Reading a Minibinder Interface on a DUF6378 Protein

The target is a DUF6378 domain-containing protein, and the sequence used here may be one domain of it. Its binding site is mostly helical, with aromatic and aliphatic side chains set among charged ones and a few loop residues. The binder is a helical miniprotein of 79 residues. All structures and binding effects described here are computed, and none is measured.

Target sequence: MTRSKILSTARSYITRDRQADHGDAEDNFSRIAGYWSLHTGTTLTSTDVAVMMALLKVARIKQNPQHVDNWVDGAGYFACGGEIANK

Starting binder sequence: MLGLLAVADMAELFVDMMPSSKSPEDQMKSFEQLEKLGFEIIENELKKNPGDKEVEEMAKEARQELKSTREKLIRRISQ

Folding the sequences together gives this model.
């Protein structure tokens, strides 16, 4: 799979919903951040969620760098996190 | 779609983020709150994408991941 295909696949995952504007990922990550903040006893943001999810994919890449889904998902999380952070 | 992926990933991270000071009862309460949030996200994605078979398959996988994480947690706190 090429770098172009990895990026296009990631794009399709983050824009697939019928309401696939910028709000869906932010809404979900904000809700996760609220729950995780209560769970950990620390203040976490929706951007923190995006980074933590991307770091999970980095850890999976270390275990199996040939599993392309981890590269695709990591790119998707970074794109969502970058958008959220720059609103 | 990414919301469904996030449900599976947040369930996997649940155990790694659990404070070591929480009692087994509090760990289970925290998981049950996460489980309810996961189901809400799944239902919302299904409502936003009616009839989409890929979304339906991802929703099934997300439910299975929540169940698997619950079973993992039960085993962990029973030791």
């Amino acid at each position: 799979m090429t770098r172009s295909k990895i990026l296009s696949t990631a794009r399709s995952y983050i824009t697939r919903d019928r309401q696939a504007d910028h709000g869906d990922a932010e809404d979900n990550f904000s809700r996760i951040a609220g729950y995780w903040s209560l769970h950990t006893g620390t203040t976490l943001t929706s951007t923190d969620v995006a980074v933590m999810m991307a770091l999970l994919k980095v850890a999976r890449i270390k275990q199996n760098p040939q599993h392309v889904d981890n590269w695709v998902d990591g790119a998707g999380y970074f794109a969502c996190g970058g958008e959220i952070a720059n609103k | 779609m990414l919301g469904l992926l996030a449900v599976a990933d947040m369930a996997e991270l649940f155990v790694d983020m659990m404070p070591s000071s929480k009692s087994p009862e509090d760990q289970m309460k925290s998981f049950e709150q996460l489980e309810k949030l996961g189901f809400e996200i799944i239902e919302n994605e299904l409502k936003k994408n009616p009839g989409d078979k890929e979304v339906e398959e991802m929703a099934k996988e997300a439910r299975q991941e929540l169940k698997s994480t619950r079973e993992k947690l039960i085993r962990r706190i029973s030791q």

Each variant carries one or more substitutions in the binder. It is built from and compared with the template, meaning the best design so far.

How is the F14Y variant predicted to bind compared with the template? Binder F14, in the first helix, rests against target H39. The variant is predicted to bind more weakly. It has no reliable pose, so any explanation is tentative, but the added hydroxyl may be hard to accommodate.

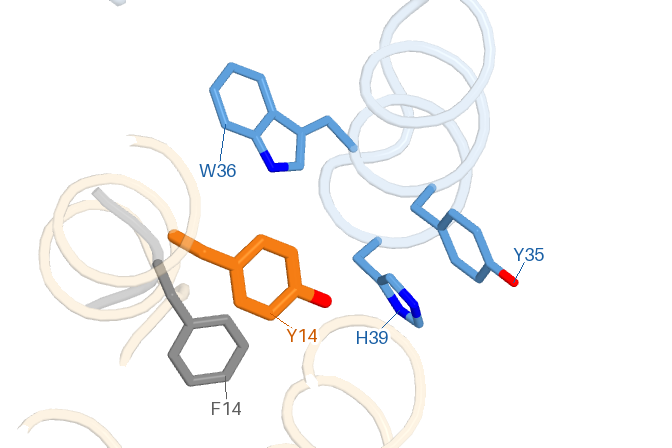
F14Y near target Y35, W36 and H39, with the old side chain in gray, the new one in orange and target residues in blue. Here and below, any dashes link polar atoms that lie close in one sampled model; the text goes by what most predictions agree on, which may be fewer bonds.

Is L5I an improvement or a regression in predicted binding? Binder L5, in the first helix, lies against target D73 and Y77. It is an improvement, and the variant becomes the template. I5 keeps the contact with target D73 and trades Y77 for Y13. Isoleucine is the same size as leucine but branches closer to the backbone, a shape that may fit this spot better.

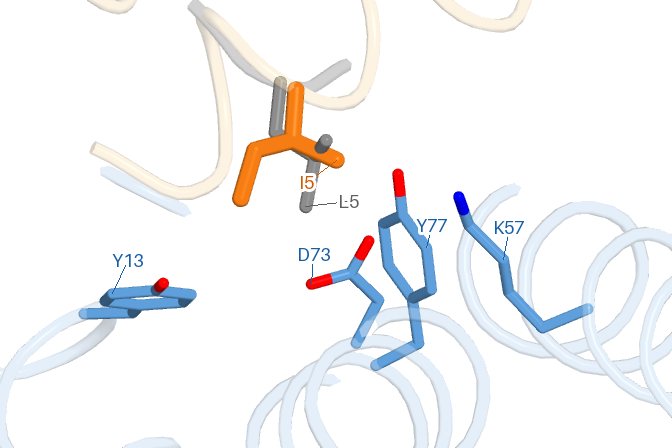
L5I with target Y13, K57, D73 and Y77.

Should the combination of D9I, M10F and D52Y be avoided? Binder D9 forms salt bridges with target K57 and R60 and a hydrogen bond with Y77. Binder M10 nestles against target I32, W36 and M53, while binder D52, in a loop, pairs with target R16. Yes, predicted binding drops sharply. No dependable pose emerges. Lost charge pairs and a rigid ring at position 10 are plausible causes, but their effects cannot be separated.

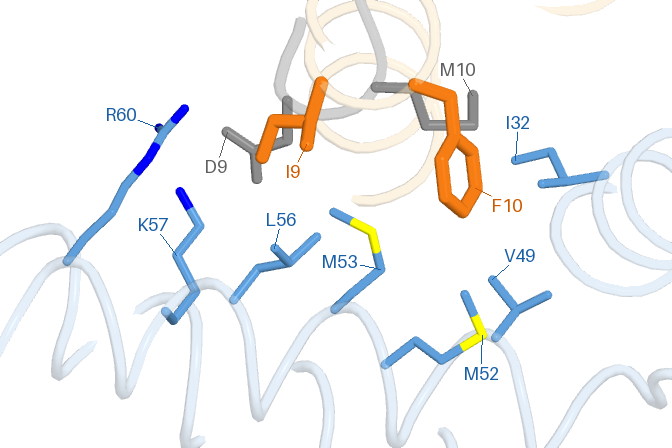
D9I and M10F with target I32, M52, M53, L56, K57 and R60.

How does the predicted binding of E54Y compare with the template's? Binder E54, in the third helix, makes a salt bridge with target R16. The variant is expected to bind more weakly. Y54 touches target R16 and Y13 and hydrogen bonds to the latter, while binder V55 loses contact with that arginine. The new contacts apparently do not repay the loss of the charge pair.

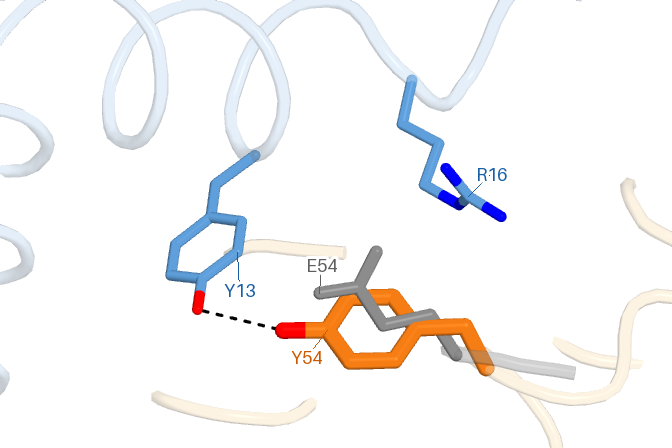
E54Y with target Y13 and R16.

Is F14Y, made on the template containing I5, an improvement or a regression? Here binder F14 only grazes target Y35. It is a predicted regression. Y14 lies against target W36 and H39, but hydrogen bonds from binder A6 to target Y77 and from binder S30 to target Y35 disappear. The hydroxyl may shift how the binder sits.

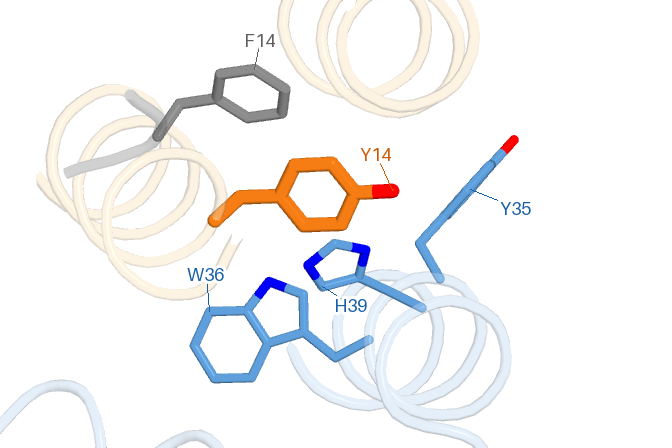
F14Y with target Y35, W36 and H39.

Should E12Q, E40W and D52S together be avoided? Binder E12, E40 and D52 form salt bridges with target R60, R31 and R16, respectively. Yes, computed binding falls steeply. Q12 hardly reaches its arginine, W40 leans on its own without a charge to offer, and S52 has no lasting contact. Removing so much negative charge opposite arginines probably hurts, though no single substitution can be blamed.

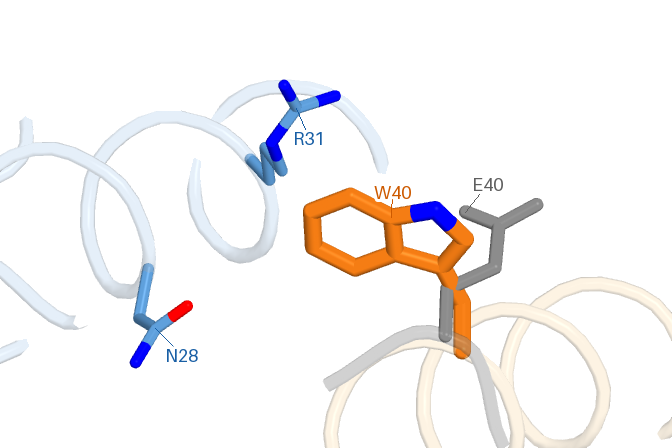
E40W with target N28 and R31.

How is M10Y expected to bind relative to the template? Binder M10 sits in the first helix against target I32, W36 and M53. The variant is predicted to bind far more weakly. Y10 touches the same residues, but binder S30 loses its hydrogen bonding to target Y35. A flexible methionine can mold itself to this nonpolar patch, whereas a rigid ring with a polar tip probably cannot.

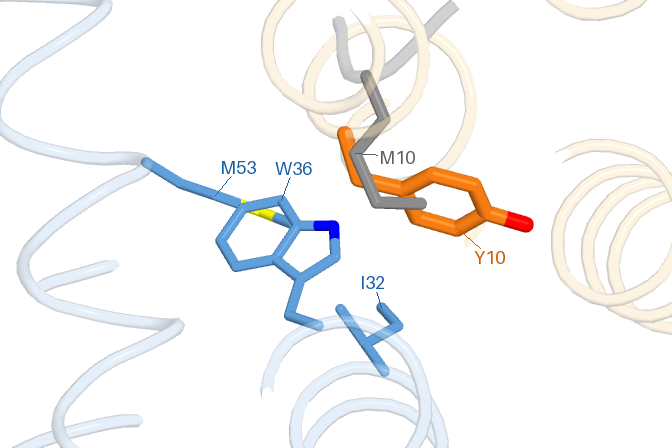
M10Y with target I32, W36 and M53.

Do I5L, L37A and K48E together make an improvement or a regression? Binder I5 touches target Y13 and D73. In the second helix, binder L37 covers target R31, I32 and Y35, and binder K48 touches target D17 and pairs with D24. The result is a large predicted regression, and the model finds no convincing pose. Undoing the earlier gain at position 5 and stripping nonpolar surface from position 37 may both contribute.

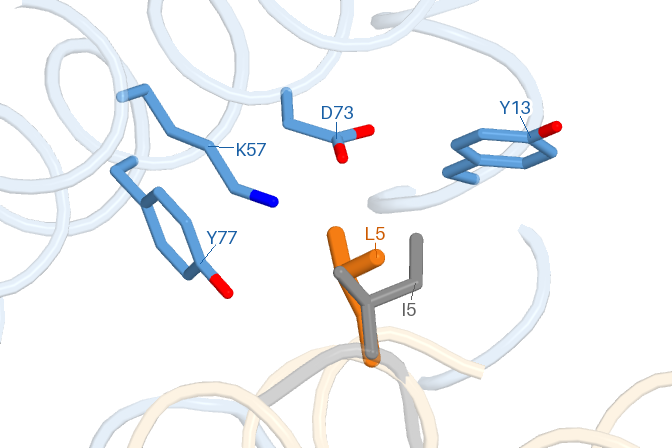
I5L with target Y13, K57, D73 and Y77.

Should Q33E be avoided? Binder Q33, in the second helix, rests on target Y35. Not necessarily, since it is neutral in the prediction, and the template stays. E33 rests on the same ring, which suggests that this contact depends little on whether the side chain ends in an amide or an acid.

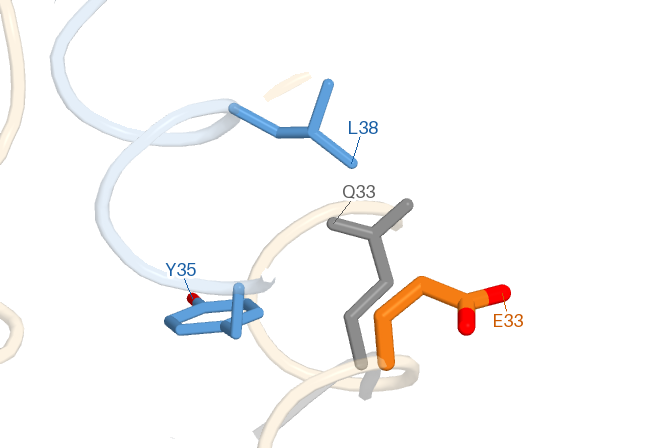
Q33E with target Y35 and L38.

How is the variant with V7A, L13V and K48E predicted to bind? Binder V7 has no stable target contact, binder L13 touches target L56, and binder K48 makes its salt bridge with target D24. The variant is predicted to bind more tightly than the template, and all three substitutions carry forward. A7 still makes no lasting contact, V13 meets target W36, M52 and L56, and E48 gives up the salt bridge for a hydrogen bond with target H22. The compact valine may let the helix settle closer, but the gain belongs to the set as a whole.

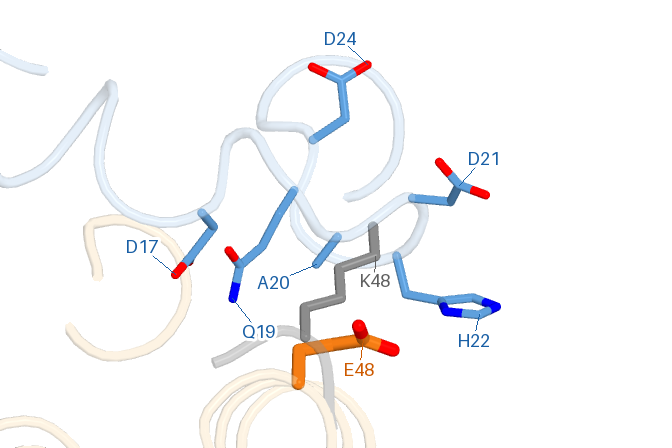
K48E with target D17, Q19, A20, D21, H22 and D24.

Is I5V an improvement or a regression? Binder I5 still contacts target Y13 and D73. It is neither, with predicted binding on par, so I5 stays. V5 keeps only the contact with target D73. Valine and isoleucine both branch next to the backbone, so that shape may matter more than reaching the tyrosine.

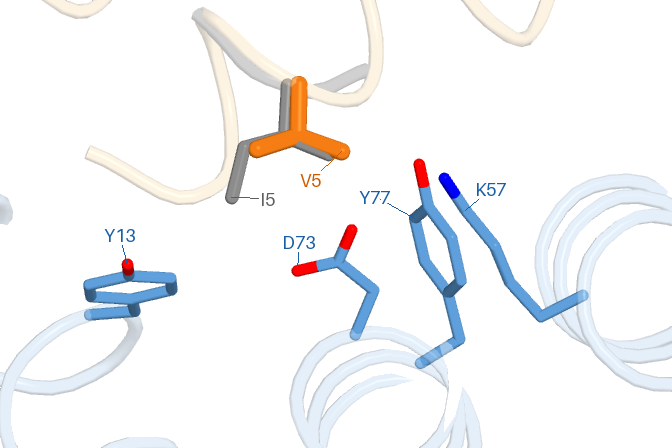
I5V with target Y13, K57, D73 and Y77.

Should E40A be avoided? Binder E40, in the second helix, pairs with target R31. Not necessarily, as computed binding is about the same, and the template is retained. A40 scarcely touches the arginine, so this salt bridge seems dispensable, perhaps because water competes for both charges.

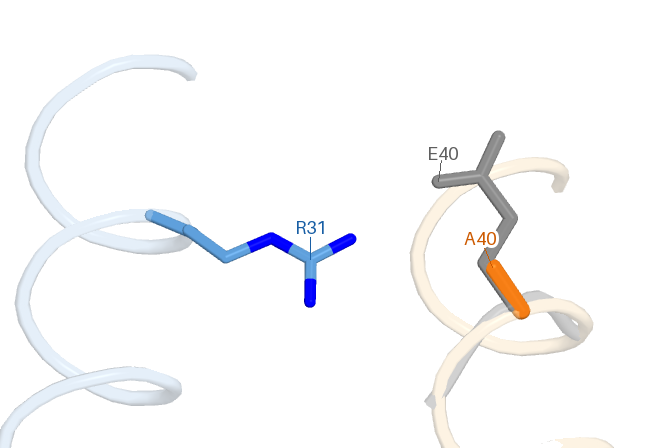
E40A with target R31.

How does M1F compare with the template in modelled binding? Binder M1, at the start of the chain, touches target Y13 and R16 and makes a backbone hydrogen bond to D17. The variant is predicted to bind more weakly. F1 keeps all these contacts, while binder Q33 loses its distant contact with target Y35. The local contacts do not explain the decline.

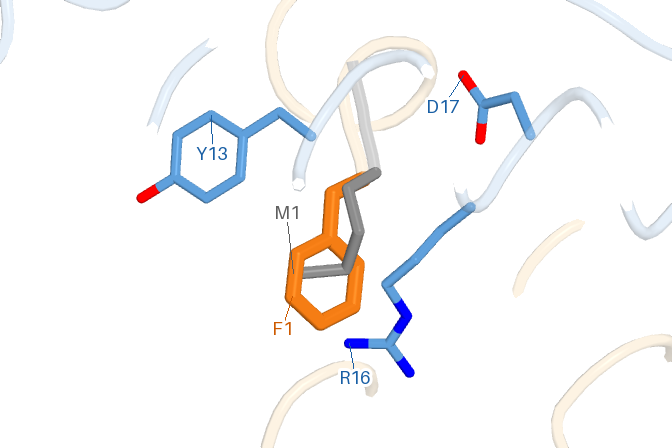
M1F with target Y13, R16 and D17.

Is S20K an improvement or a regression? Binder S20 lies in a loop and has no persistent target contact in this template. It is neither, because predicted binding is on par, and S20 stays. K20 also fails to engage the target, so its charge probably faces solvent.

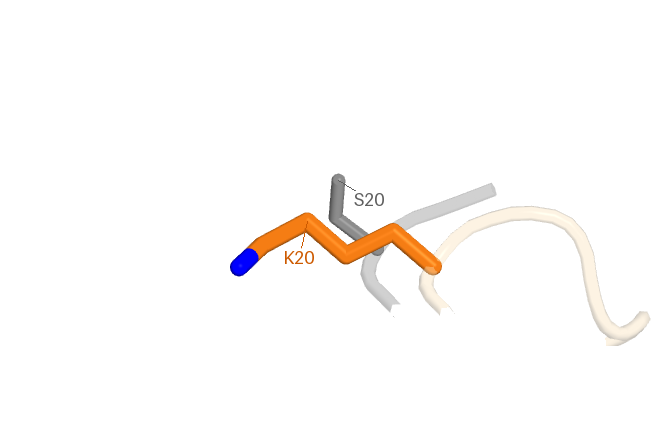
S20K, with no target residue near enough to be drawn.

Should M10Y be avoided on the template containing V13? Binder M10 contacts target I32, W36 and M53 and now has a backbone hydrogen bond to W36. Yes, predicted binding drops a long way. Y10 keeps target I32 and M53 and reaches F29, but loses W36. Poor results on both templates suggest that tyrosine is too bulky or too polar for this patch.

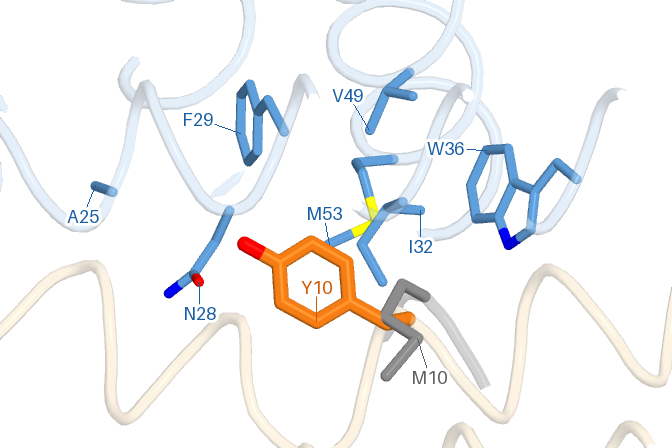
M10Y with target F29, I32, W36 and M53.

How is L37F predicted to bind compared with the template? Binder L37 lies across target R31, I32 and Y35. The variant is expected to bind more tightly and becomes the template. F37 keeps these contacts and adds target N28, while binder F14 and S20 gain hydrogen bonds to target H39. The broad ring probably covers this face of the target helix more fully than leucine does.

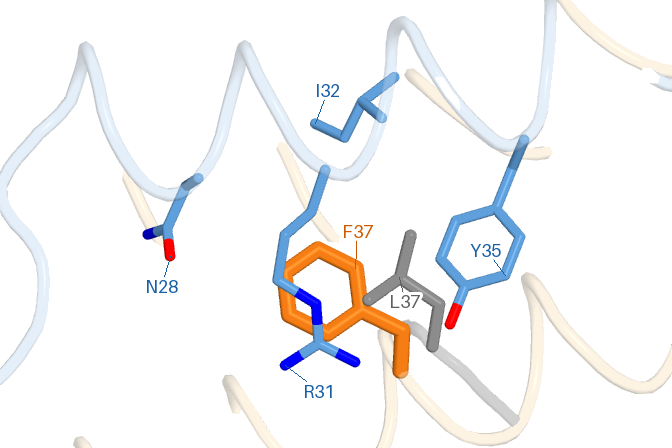
L37F with target N28, R31, I32 and Y35.

Is F14R an improvement or a regression? Binder F14 now touches target W36 and H39, with a backbone hydrogen bond to H39. It is a large predicted regression. R14 keeps only a contact with the histidine, and binder M17 lets go of target W36 and T40. Together with the tyrosine results, this suggests that the position prefers a wholly nonpolar ring.

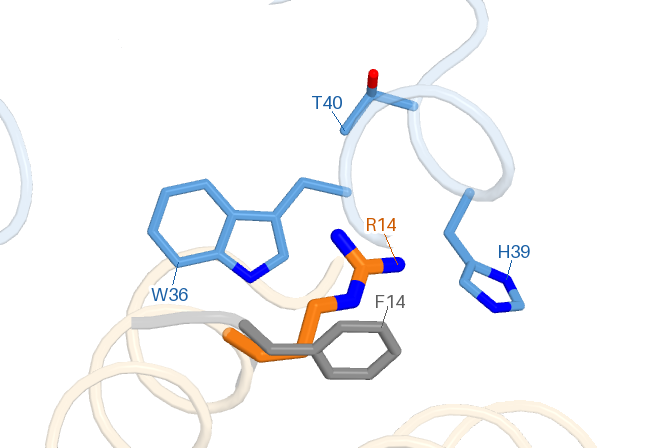
F14R with target W36, H39 and T40.

Should Q33M be avoided? Binder Q33 again lies on target Y35. Not necessarily, for the predicted effect is neutral, and Q33 stays. M33 keeps that contact and also reaches target L38. With glutamine, glutamate and methionine performing alike, the position seems tolerant of different chemistry.

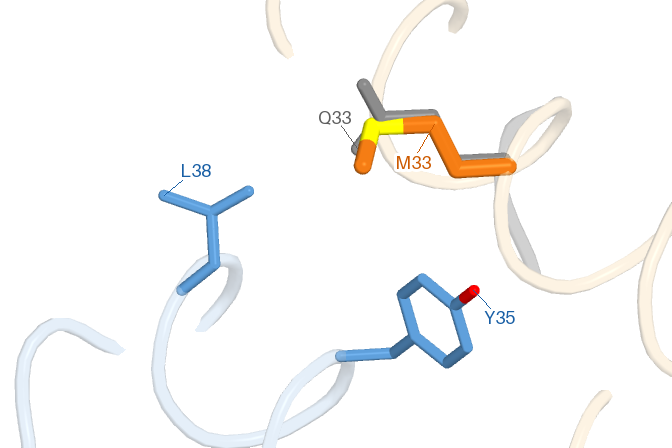
Q33M with target Y35 and L38.

How is the variant with L2W, I5W and F14S predicted to bind? Binder L2 touches target Y13, I14 and Y77, and its backbone hydrogen bonds to that of Y13. Binder I5 touches target Y13 and D73, and binder F14 touches target W36 and H39. The variant is predicted to bind much more weakly than the template. W2 spreads onto target A25, F29 and C80 but loses Y13, W5 loses target D73, and S14 offers only a hydrogen bond to target W36. Crowding by the tryptophans and loss of the phenylalanine ring could each be responsible.

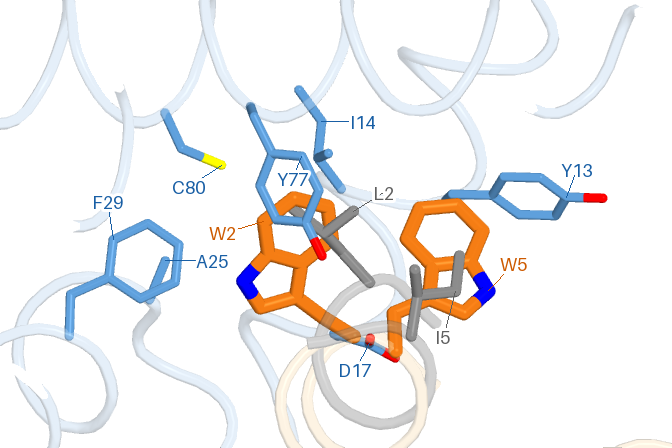
L2W and I5W with target Y13, I14, D17, A25, F29, Y77 and C80.

The best design overall is the template formed by L37F. It carries L5I, V7A, L13V, L37F and K48E, has a confidently modelled interface, and is predicted to bind far better than the starting design.

Final binder sequence: MLGLIAAADMAEVFVDMMPSSKSPEDQMKSFEQLEKFGFEIIENELKENPGDKEVEEMAKEARQELKSTREKLIRRISQ

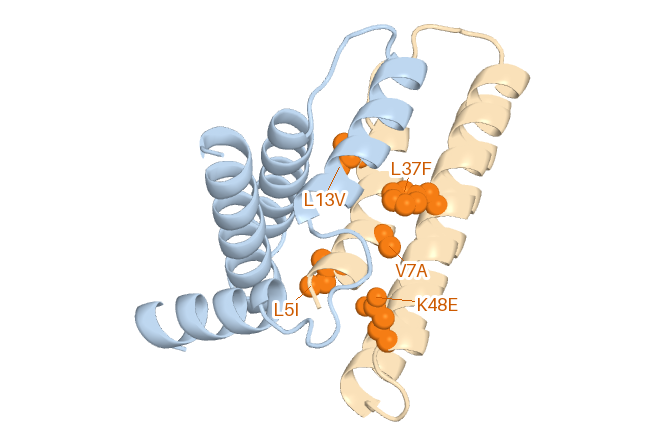
The final complex, with the target in pale blue, the binder in pale orange and side chains that differ from the start as orange spheres.

The predictions favor a binder with a closely fitted nonpolar face. Its first helix places isoleucine or valine at position 5 by target D73, a flexible methionine at 10 against target I32, W36 and M53, and phenylalanine at 14 by target W36 and H39. Valine at 13 fits against target W36, M52 and L56, though it was only tested alongside other substitutions. On the second helix, phenylalanine at 37 is favored over leucine for covering target N28, R31, I32 and Y35.

Around that face, the favored design sets acidic residues opposite basic ones. Binder D9 meets target K57 and R60, binder E12 also meets target R60, and binder D52 and E54 meet target R16. Of these, only E54 was changed alone, and predicted binding fell. Binder positions 20, 33 and 40 tolerate the single substitutions tried. The predictions argue against tyrosine at 10, tyrosine or arginine at 14, phenylalanine at 1, and removing several acidic residues at once.